A tryptophan on a loop of the target, a flavodoxin-like domain-containing protein from Lactobacillaceae, marked the site offered to an 88-residue minibinder. The site also held a second tryptophan, a methionine and several loops rich in serine and glycine. Every structure and outcome described here was computed, with no binding measurement behind it.

Target sequence: MKQLIIYYSWSGNTAALAHRLQQLMSADVFEIKVPAGTFSTDMYATSDIAKQQLTTGQLPALNEPLPNFGEYDEILVGGPVWSGSPATPVLALLELLKHGNVSAQLAPFYTHAGSAVGYEADFEKAAGSLTVLPGLSIAGSGTNDDTEIQKWVNRLK

Starting binder: MRFTVGPWTVSIHLIASSDEPSEDTLRVRLYLRRPGRPRRQVVDIDDRDPIFWLDDALDLLLKRHGIADAADRAAVGARLLEILREHR

This is the structural model for those sequences.
């Protein structure tokens, strides 16, 4: 089984979780980047930009090159929770995956502030016909969640 | 709403205020108190605050106000997100 961990991180929480997952499994790791200036370090500006992307349906571009997704049996897709849903760069990634010749199963991992009810349903809708496995929901960066993270990793094997 | 989490006593107040009828503003006031401090902390968040949109912004806000334990931040965040969901 060949696995990819691919993620977007704005604040660093998702990146920290992705590095934790990398320590627990033999997987390639890739951070999604967006063009400089797509978002801001200022949270007010970033929130306004994300709202506009969703309102207009114009998701952000993803910097190239991207991995060859056809190489993988399983793709762990990570991101922060934005307004109960995947962050817009993750939505952009899912758009690429669902229109590609991708046979991999997807497993979402997502970082939130205390609750993320509905995230996996929205992720599944965005993934189209791709198979979506049960995800990993983590508040913050998961520093105190090692047992939960390991249990989830064991289910993916 | 008032609750305790770790060393914190937390109060969350939804403040609907506008002197301008054409302006919809939703404000949240968070009171944070812990043993050994003479004063509570007051955090005012308006309807433009990114916590309405970006969960990692909420986590950063709580951390910046001194809630160091991730489980405590998650408990406060869950309550805040619940209130916001009810008023959206």
């Amino acid at each position: 089984m060949k696995q990819l961990i691919i993620y977007y991180s704005w604040s660093g929480n998702t990146a920290a979780l992705a590095h934790r997952l990398q320590q627990l499994m033999s997987a390639d790791v890739f951070e999604i980047k967006v063009p400089a200036g797509t978002f801001s370090t200022d949270m007010y500006a970033t929130s306004d930009i994300a709202k506009q992307q969703l309102t207009t349906g114009q998701l952000p571009a993803l910097n190239e090159p991207l991995p060859n997704f056809g190489e993988y049996d399983e793709i762990l897709v990570g991101g922060p929770v934005w307004s109960g849903s995947p962050a817009t760069p993750v939505l952009a990634l899912l758009e690429l995956l669902k229109h590609g010749n991708v046979s991999a199963q997807l497993a979402p991992f997502y970082t939130h502030a205390g609750s993320a009810v509905g995230y996996e349903a929205d992720f599944e809708k965005a993934a189209g016909s791709l198979t979506v496995l049960p995800g990993l929901s983590i508040a913050g960066s998961g520093t105190n969640d090692d047992t939960e993270i390991q249990k989830w990793v064991n289910r993916l094997k | 709403m008032r609750f305790t989490v770790g060393p914190w006593t937390v109060s969350i107040h939804l403040i609907a205020s506008s002197d301008e009828p054409s302006e919809d503003t939703l404000r949240v006031r968070l009171y944070l108190r812990r043993p050994g401090r003479p004063r509570r902390q007051v955090v005012d968040i308006d309807d433009r605050d990114p916590i309405f949109w970006l969960d990692d912004a909420l986590d950063l806000l709580l951390k910046r106000h001194g809630i160091a334990d991730a489980a405590d931040r998650a408990a406060v965040g869950a309550r805040l997100l619940e209130i916001l969901r009810e008023h959206r």

In the starting model, a binder loop laid P50, W53 and L54 against the target helix spanning M43 to L54 and against target W82 and S83. In the binder's first helix, D55 made a backbone hydrogen bond with target V81, while D56 rested on the loop tryptophan, W10, and hydrogen-bonded to S11. From the second helix, A78 and L81 covered target A113 to S115. Each step applied one or more substitutions to the running best and was judged against it.

The first step, L54V/R64L/A74S, was predicted to weaken binding greatly. Binder L54 had lain against target T46, S47 and W82, whereas R64 and A74 only grazed the surface. A shorter valine may fail to reach as far, but the variant could not be placed reliably, and no single substitution could be blamed.

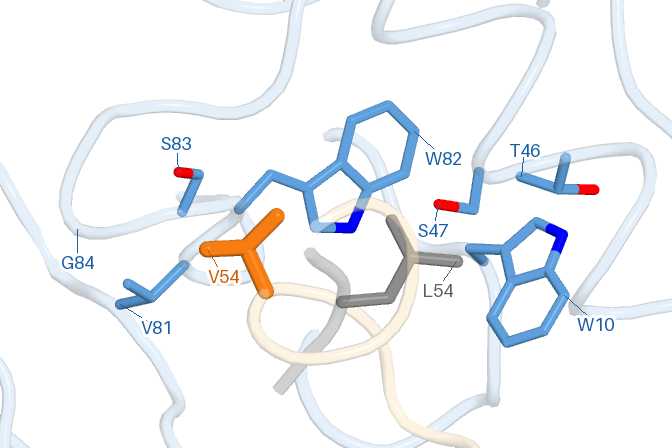
L54V laid onto the earlier pose near target T46, S47 and W82, with the old side chain gray, the new one orange and target residues blue. Each close-up shows one of several predicted models, with close polar atoms joined by dashes; the description keeps to bonds found in a majority of the models.

A74L alone was computed to be strongly unfavorable. The binder's alanine had sat just within reach of target A113, G114 and A139, and with leucine no dependable pose emerged. A larger side chain plausibly crowds the approach of the second helix to these loops.

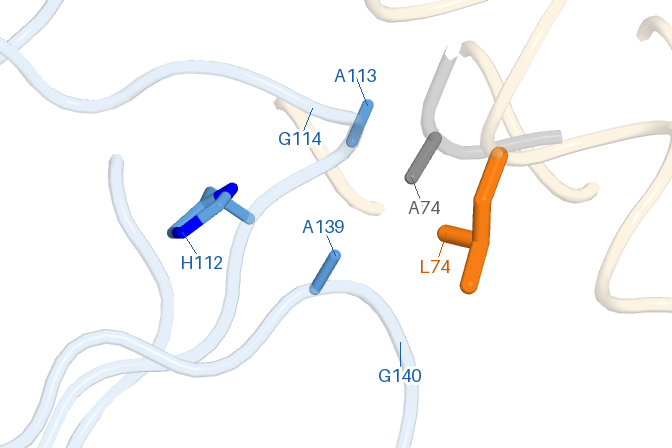
A74L beside target A113, G114, A139 and G140.

The next step, W53L/D56E/G77A, was predicted to weaken binding. Binder W53 had leaned on target K51, L54 and S83, D56 had bonded to S11, and G77 had skimmed A113 and G114. Removing a ring, lengthening an acid or adding a methyl group could each disturb the fit, and the new complex was too uncertain to distinguish among them.

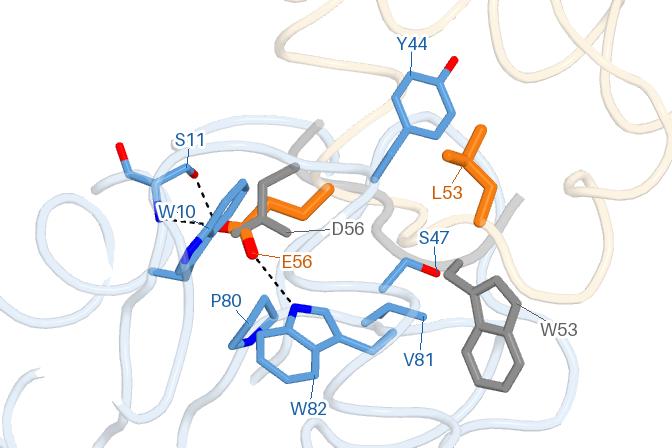
D56E and W53L with target W10, S11, S47 and W82.

With D55E/D69L/R85M, predicted binding was essentially unchanged, and the starting design remained the running best. Binder E55 kept the backbone bond to target V81 but lost H112 and A113, while positions 69 and 85 gave up only marginal contacts. Binder D56 lost part of its hold on target W10 and S11, as binder L54 and L61 gained M43 and D59 gained A113. These shifts may have offset one another.

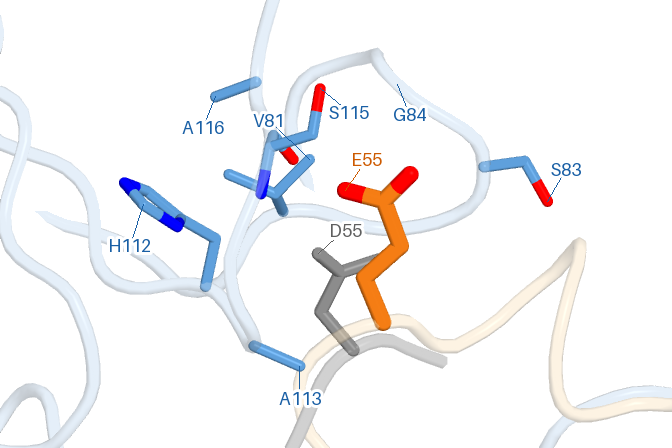
D55E near target V81, H112 and A113.

D56S was predicted to weaken binding sharply. The binder's aspartate had touched target W10 and hydrogen-bonded to both the side chain and backbone of S11; the serine variant had no trustworthy placement. Serine is shorter and uncharged, so the result suggests that polarity alone cannot replace a carboxylate here.

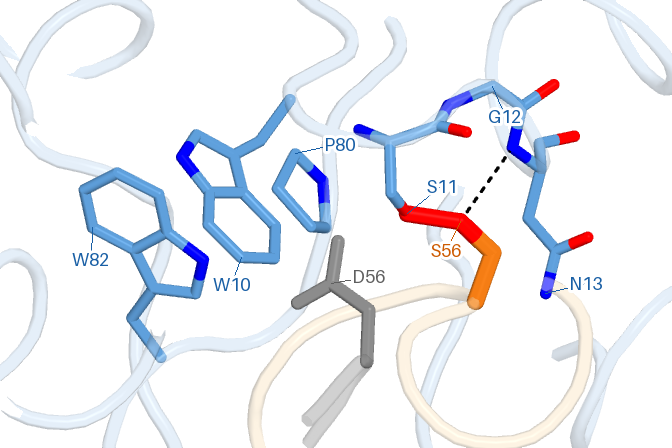
D56S among target W10, S11, N13 and P80.

W53F was computed to be favorable and became the running best. The binder's phenylalanine preserved the backbone bond to target S83 and the contacts with target K51 and L54, and it also reached target A50 and W82. Nearby, binder L60 replaced A57 against target M43. In this version of the loop, the smaller ring seems to have settled more easily between the target's helix and strand.

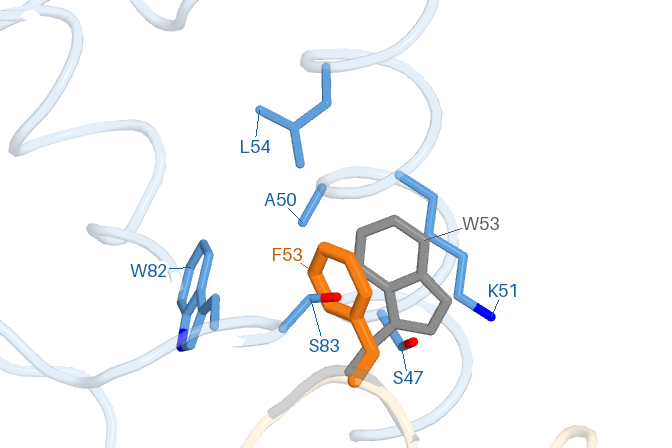
W53F with target A50, K51, L54, W82 and S83.

Tried on this new background, A74L was predicted to weaken binding greatly. The leucine merely brushed target G140. Binder A78 lost target G114 and F53 lost W82, while binder L60 moved from M43 to W10 and A57 returned to M43. The added bulk apparently shifted the binder without earning useful packing of its own.

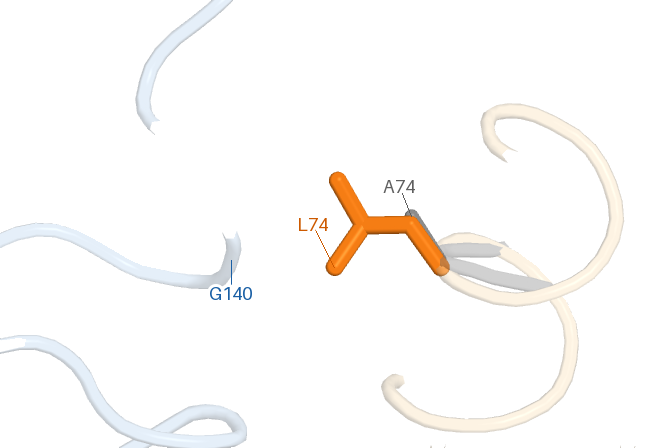
A74L near target G140, with the old binder laid onto the new pose.

P50V/D55L/A71Y came out as highly unfavorable in the computation. Binder P50 had touched target M43 and Y44, D55 had engaged V81, H112 and A113, and A71 had scarcely reached N144. No reliable complex was obtained. Leucine cannot make aspartate's side-chain hydrogen bonds, which offers one possible cause among the three substitutions.

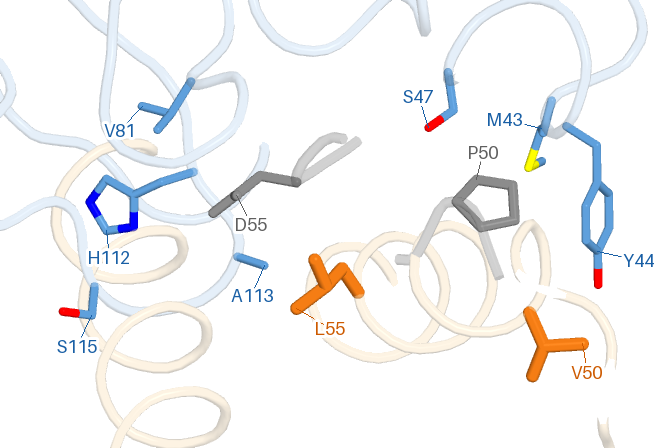
D55L and P50V laid onto the earlier pose, with target M43, Y44, V81 and A113.

For L54I/D56I/G77M, the prediction was much weaker binding. The variant had no credible pose, whereas binder L54 had nestled among target W10, T46, S47 and W82, D56 had bonded to S11, and G77 had lain close to A113 and G114. Given D56S, losing the carboxylate may have sufficed, although altered branching at 54 and bulk at 77 could have contributed.

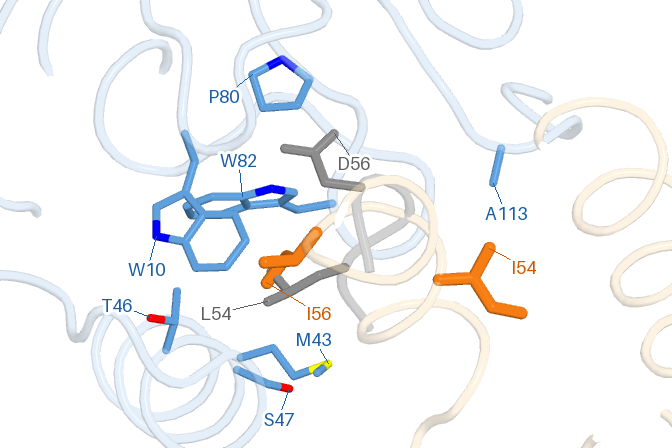
D56I and L54I with target W10, T46, S47 and W82.

P50A/I51A/L60N was predicted to strengthen binding, and all three substitutions were carried forward. Binder position 50 let go of target M43 and Y44, the backbone of A51 gained a hydrogen bond to S83, and position 60 exchanged packing against M43 for hydrogen bonds to S11. The backbones of binder D46 and F52 also bonded to target Y44 and S47, respectively, while D49 lost its bond to Y44 and F53 left target A50 and K51. Removing a proline and a bulky neighbor may have let the loop present its backbone differently, but no substitution was tested alone.

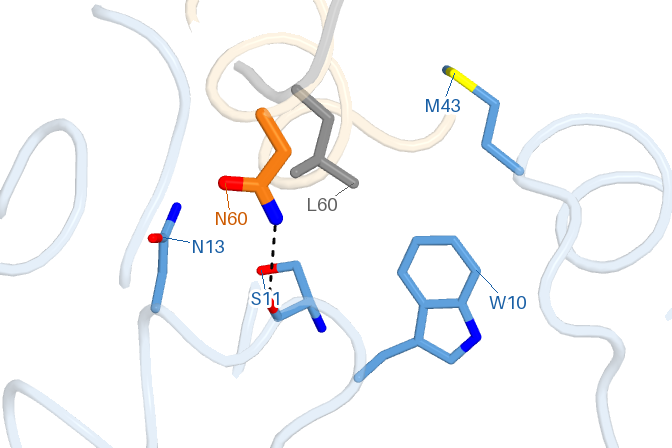
L60N near target W10, S11, N13 and M43.

P7D/D44Q/A78R made no appreciable difference to predicted binding and was not kept. Binder position 7 stayed off the target, and 44 still only grazed Y44. Arginine at 78 touched target G114 just as alanine had, its extra length finding no new partner.

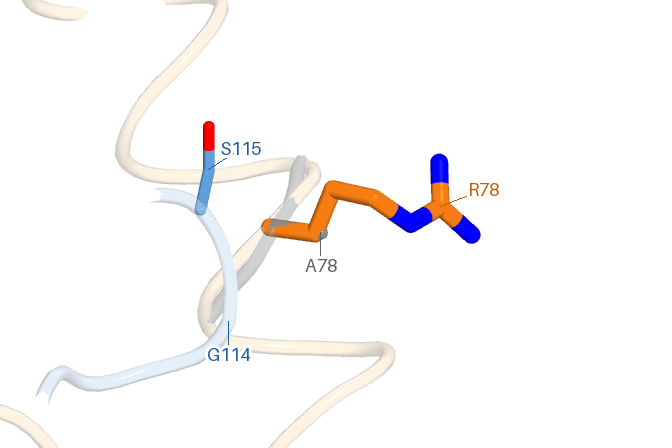
A78R beside target G114 and S115.

The charge reversal E86R was computed to be neutral, leaving the running best in place. Neither side chain at this position in the binder's second helix made lasting contact with the target, which probably explains the indifference.

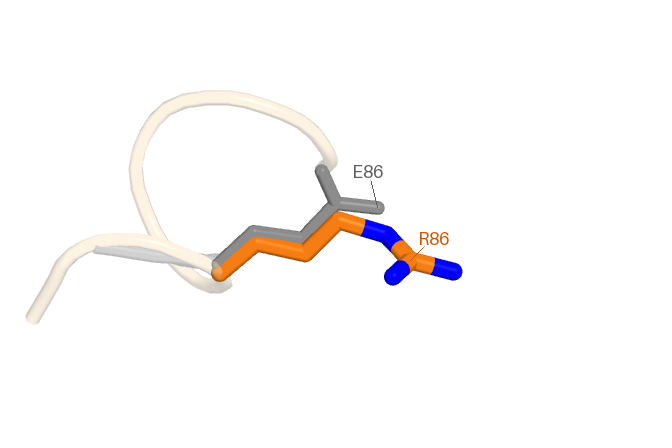
E86R, with no target residue close enough to be drawn.

After D49F/F53W/D55E, predicted binding was about the same, and the substitutions were set aside. Binder position 49 lost a salt bridge to target K51, and R85 lost S115. However, W53 retained the backbone bond to S83, and E55 kept the bonds to V81, S83 and G84 while adding contact with H112. Binder N60 and L61 gained packing on target S11 and M43. Phenylalanine's earlier advantage may have depended on the old loop arrangement, or been masked here by the other substitutions.

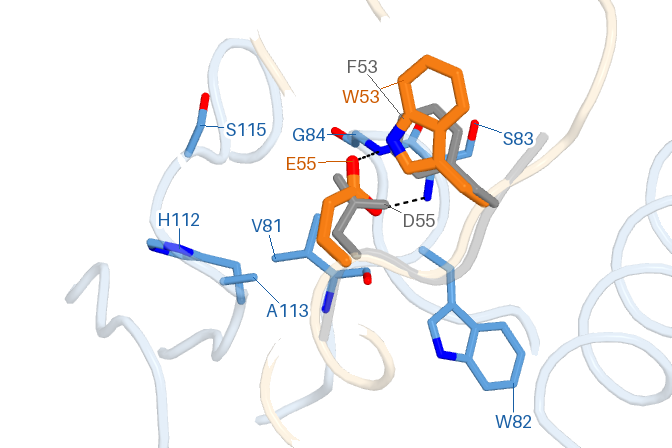
D55E and F53W with target V81, S83, G84 and H112.

D46P was computed to be favorable and gave a new running best. The proline itself made no steady contact, and this position's backbone bond to target Y44 disappeared. Elsewhere, the backbone of binder A50 bonded to target K51, F53 reached M43 and L58 met A113, although R85 lost packing on S115 and a bond to its backbone. Because proline restricts the backbone, the benefit may have come indirectly, through the shape of the loop.

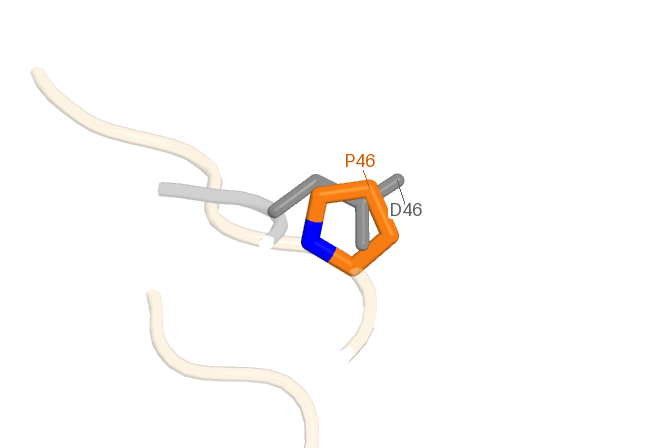
D46P, with the old binder laid onto the new pose and no target residue near enough to be drawn.

The reversion N60L left predicted binding much as it was, so asparagine stayed. By then binder N60 only brushed target S11, and leucine packed against the same residue. Asparagine thus appeared dispensable on this background, a reason for caution in crediting it with the earlier gain from P50A/I51A/L60N.

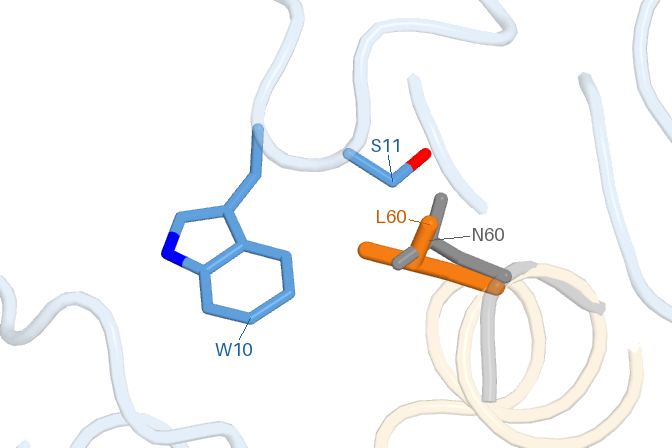
N60L beside target W10 and S11.

D56L was predicted to weaken binding severely. In the running best, binder D56 hydrogen-bonded to target S11, N13 and T111, lay against P80 and paired its backbone with V81. The leucine variant could not be positioned with confidence. Leucine has a similar branched outline but no polar side-chain atoms, and presumably could not satisfy this cluster of hydroxyl and amide groups.

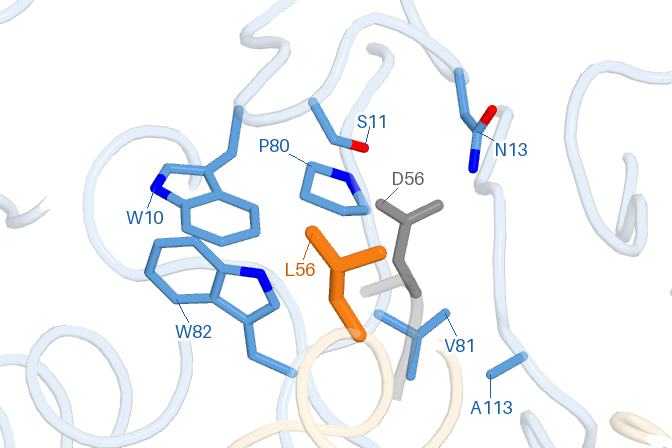
D56L among target W10, S11, N13, P80 and V81.

L54S was computed to be very unfavorable. Binder L54 had been surrounded by target W10, M43, T46, S47 and W82, and serine yielded no convincing pose. A small polar side chain would probably leave the space between the two tryptophans and the methionine unfilled.

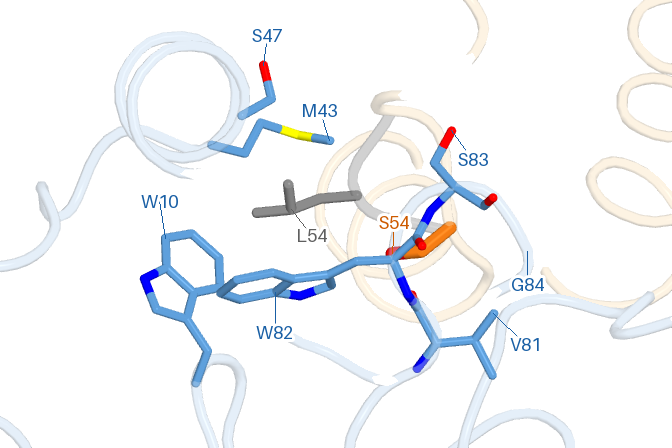
L54S laid onto the earlier pose, with target W10, M43, S47 and W82.

The best design overall was therefore the one produced by the D46P step. It carried D46P/P50A/I51A/W53F/L60N, had a confidently modelled interface and was predicted to bind far more strongly than the starting design.

Final binder: MRFTVGPWTVSIHLIASSDEPSEDTLRVRLYLRRPGRPRRQVVDIPDRDAAFFLDDALDNLLKRHGIADAADRAAVGARLLEILREHR

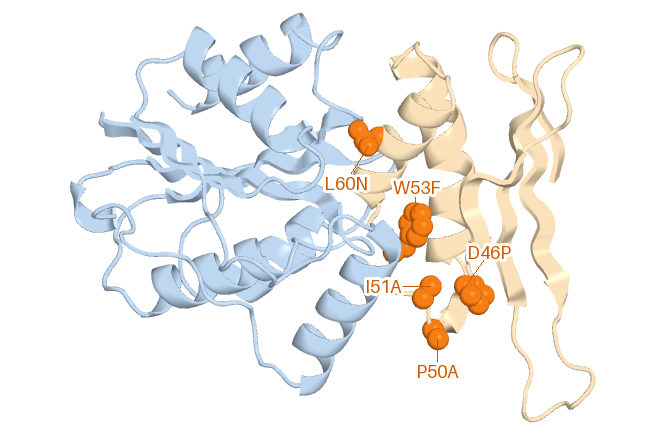
The final complex, with the target pale blue, the binder pale orange and side chains that differ from the start as orange spheres.

Against this target, the predictions favor a binder centered on positions 52 to 56. Position 54 calls for a hydrophobic side chain that fits among target W10, M43 and W82. Leucine served, serine was strongly disfavored, and valine and isoleucine appeared only in unfavorable combinations. Position 56 calls for aspartate facing target S11, N13 and T111: serine and leucine each weakened predicted binding greatly, and combinations containing glutamate or isoleucine also lost ground.

Around these anchors, binder F52 lies between the target helix and W82 and S83, although it was never varied. Positions 53 and 55 pair their backbones with target S83 and V81. The predictions support an aromatic residue at 53, with phenylalanine preferred in the only isolated comparison, and accept either acid at 55. They also favor proline at 46 and, as part of a combination, alanines at 50 and 51, probably for the loop shape these allow. Position 60 tolerates asparagine or leucine, and reversing the charge at 86 offers no computed gain. The changes to avoid are loss of the carboxylate at 56, a small polar residue at 54, and bulk such as leucine at 74, where the second helix passes close to the target's loops.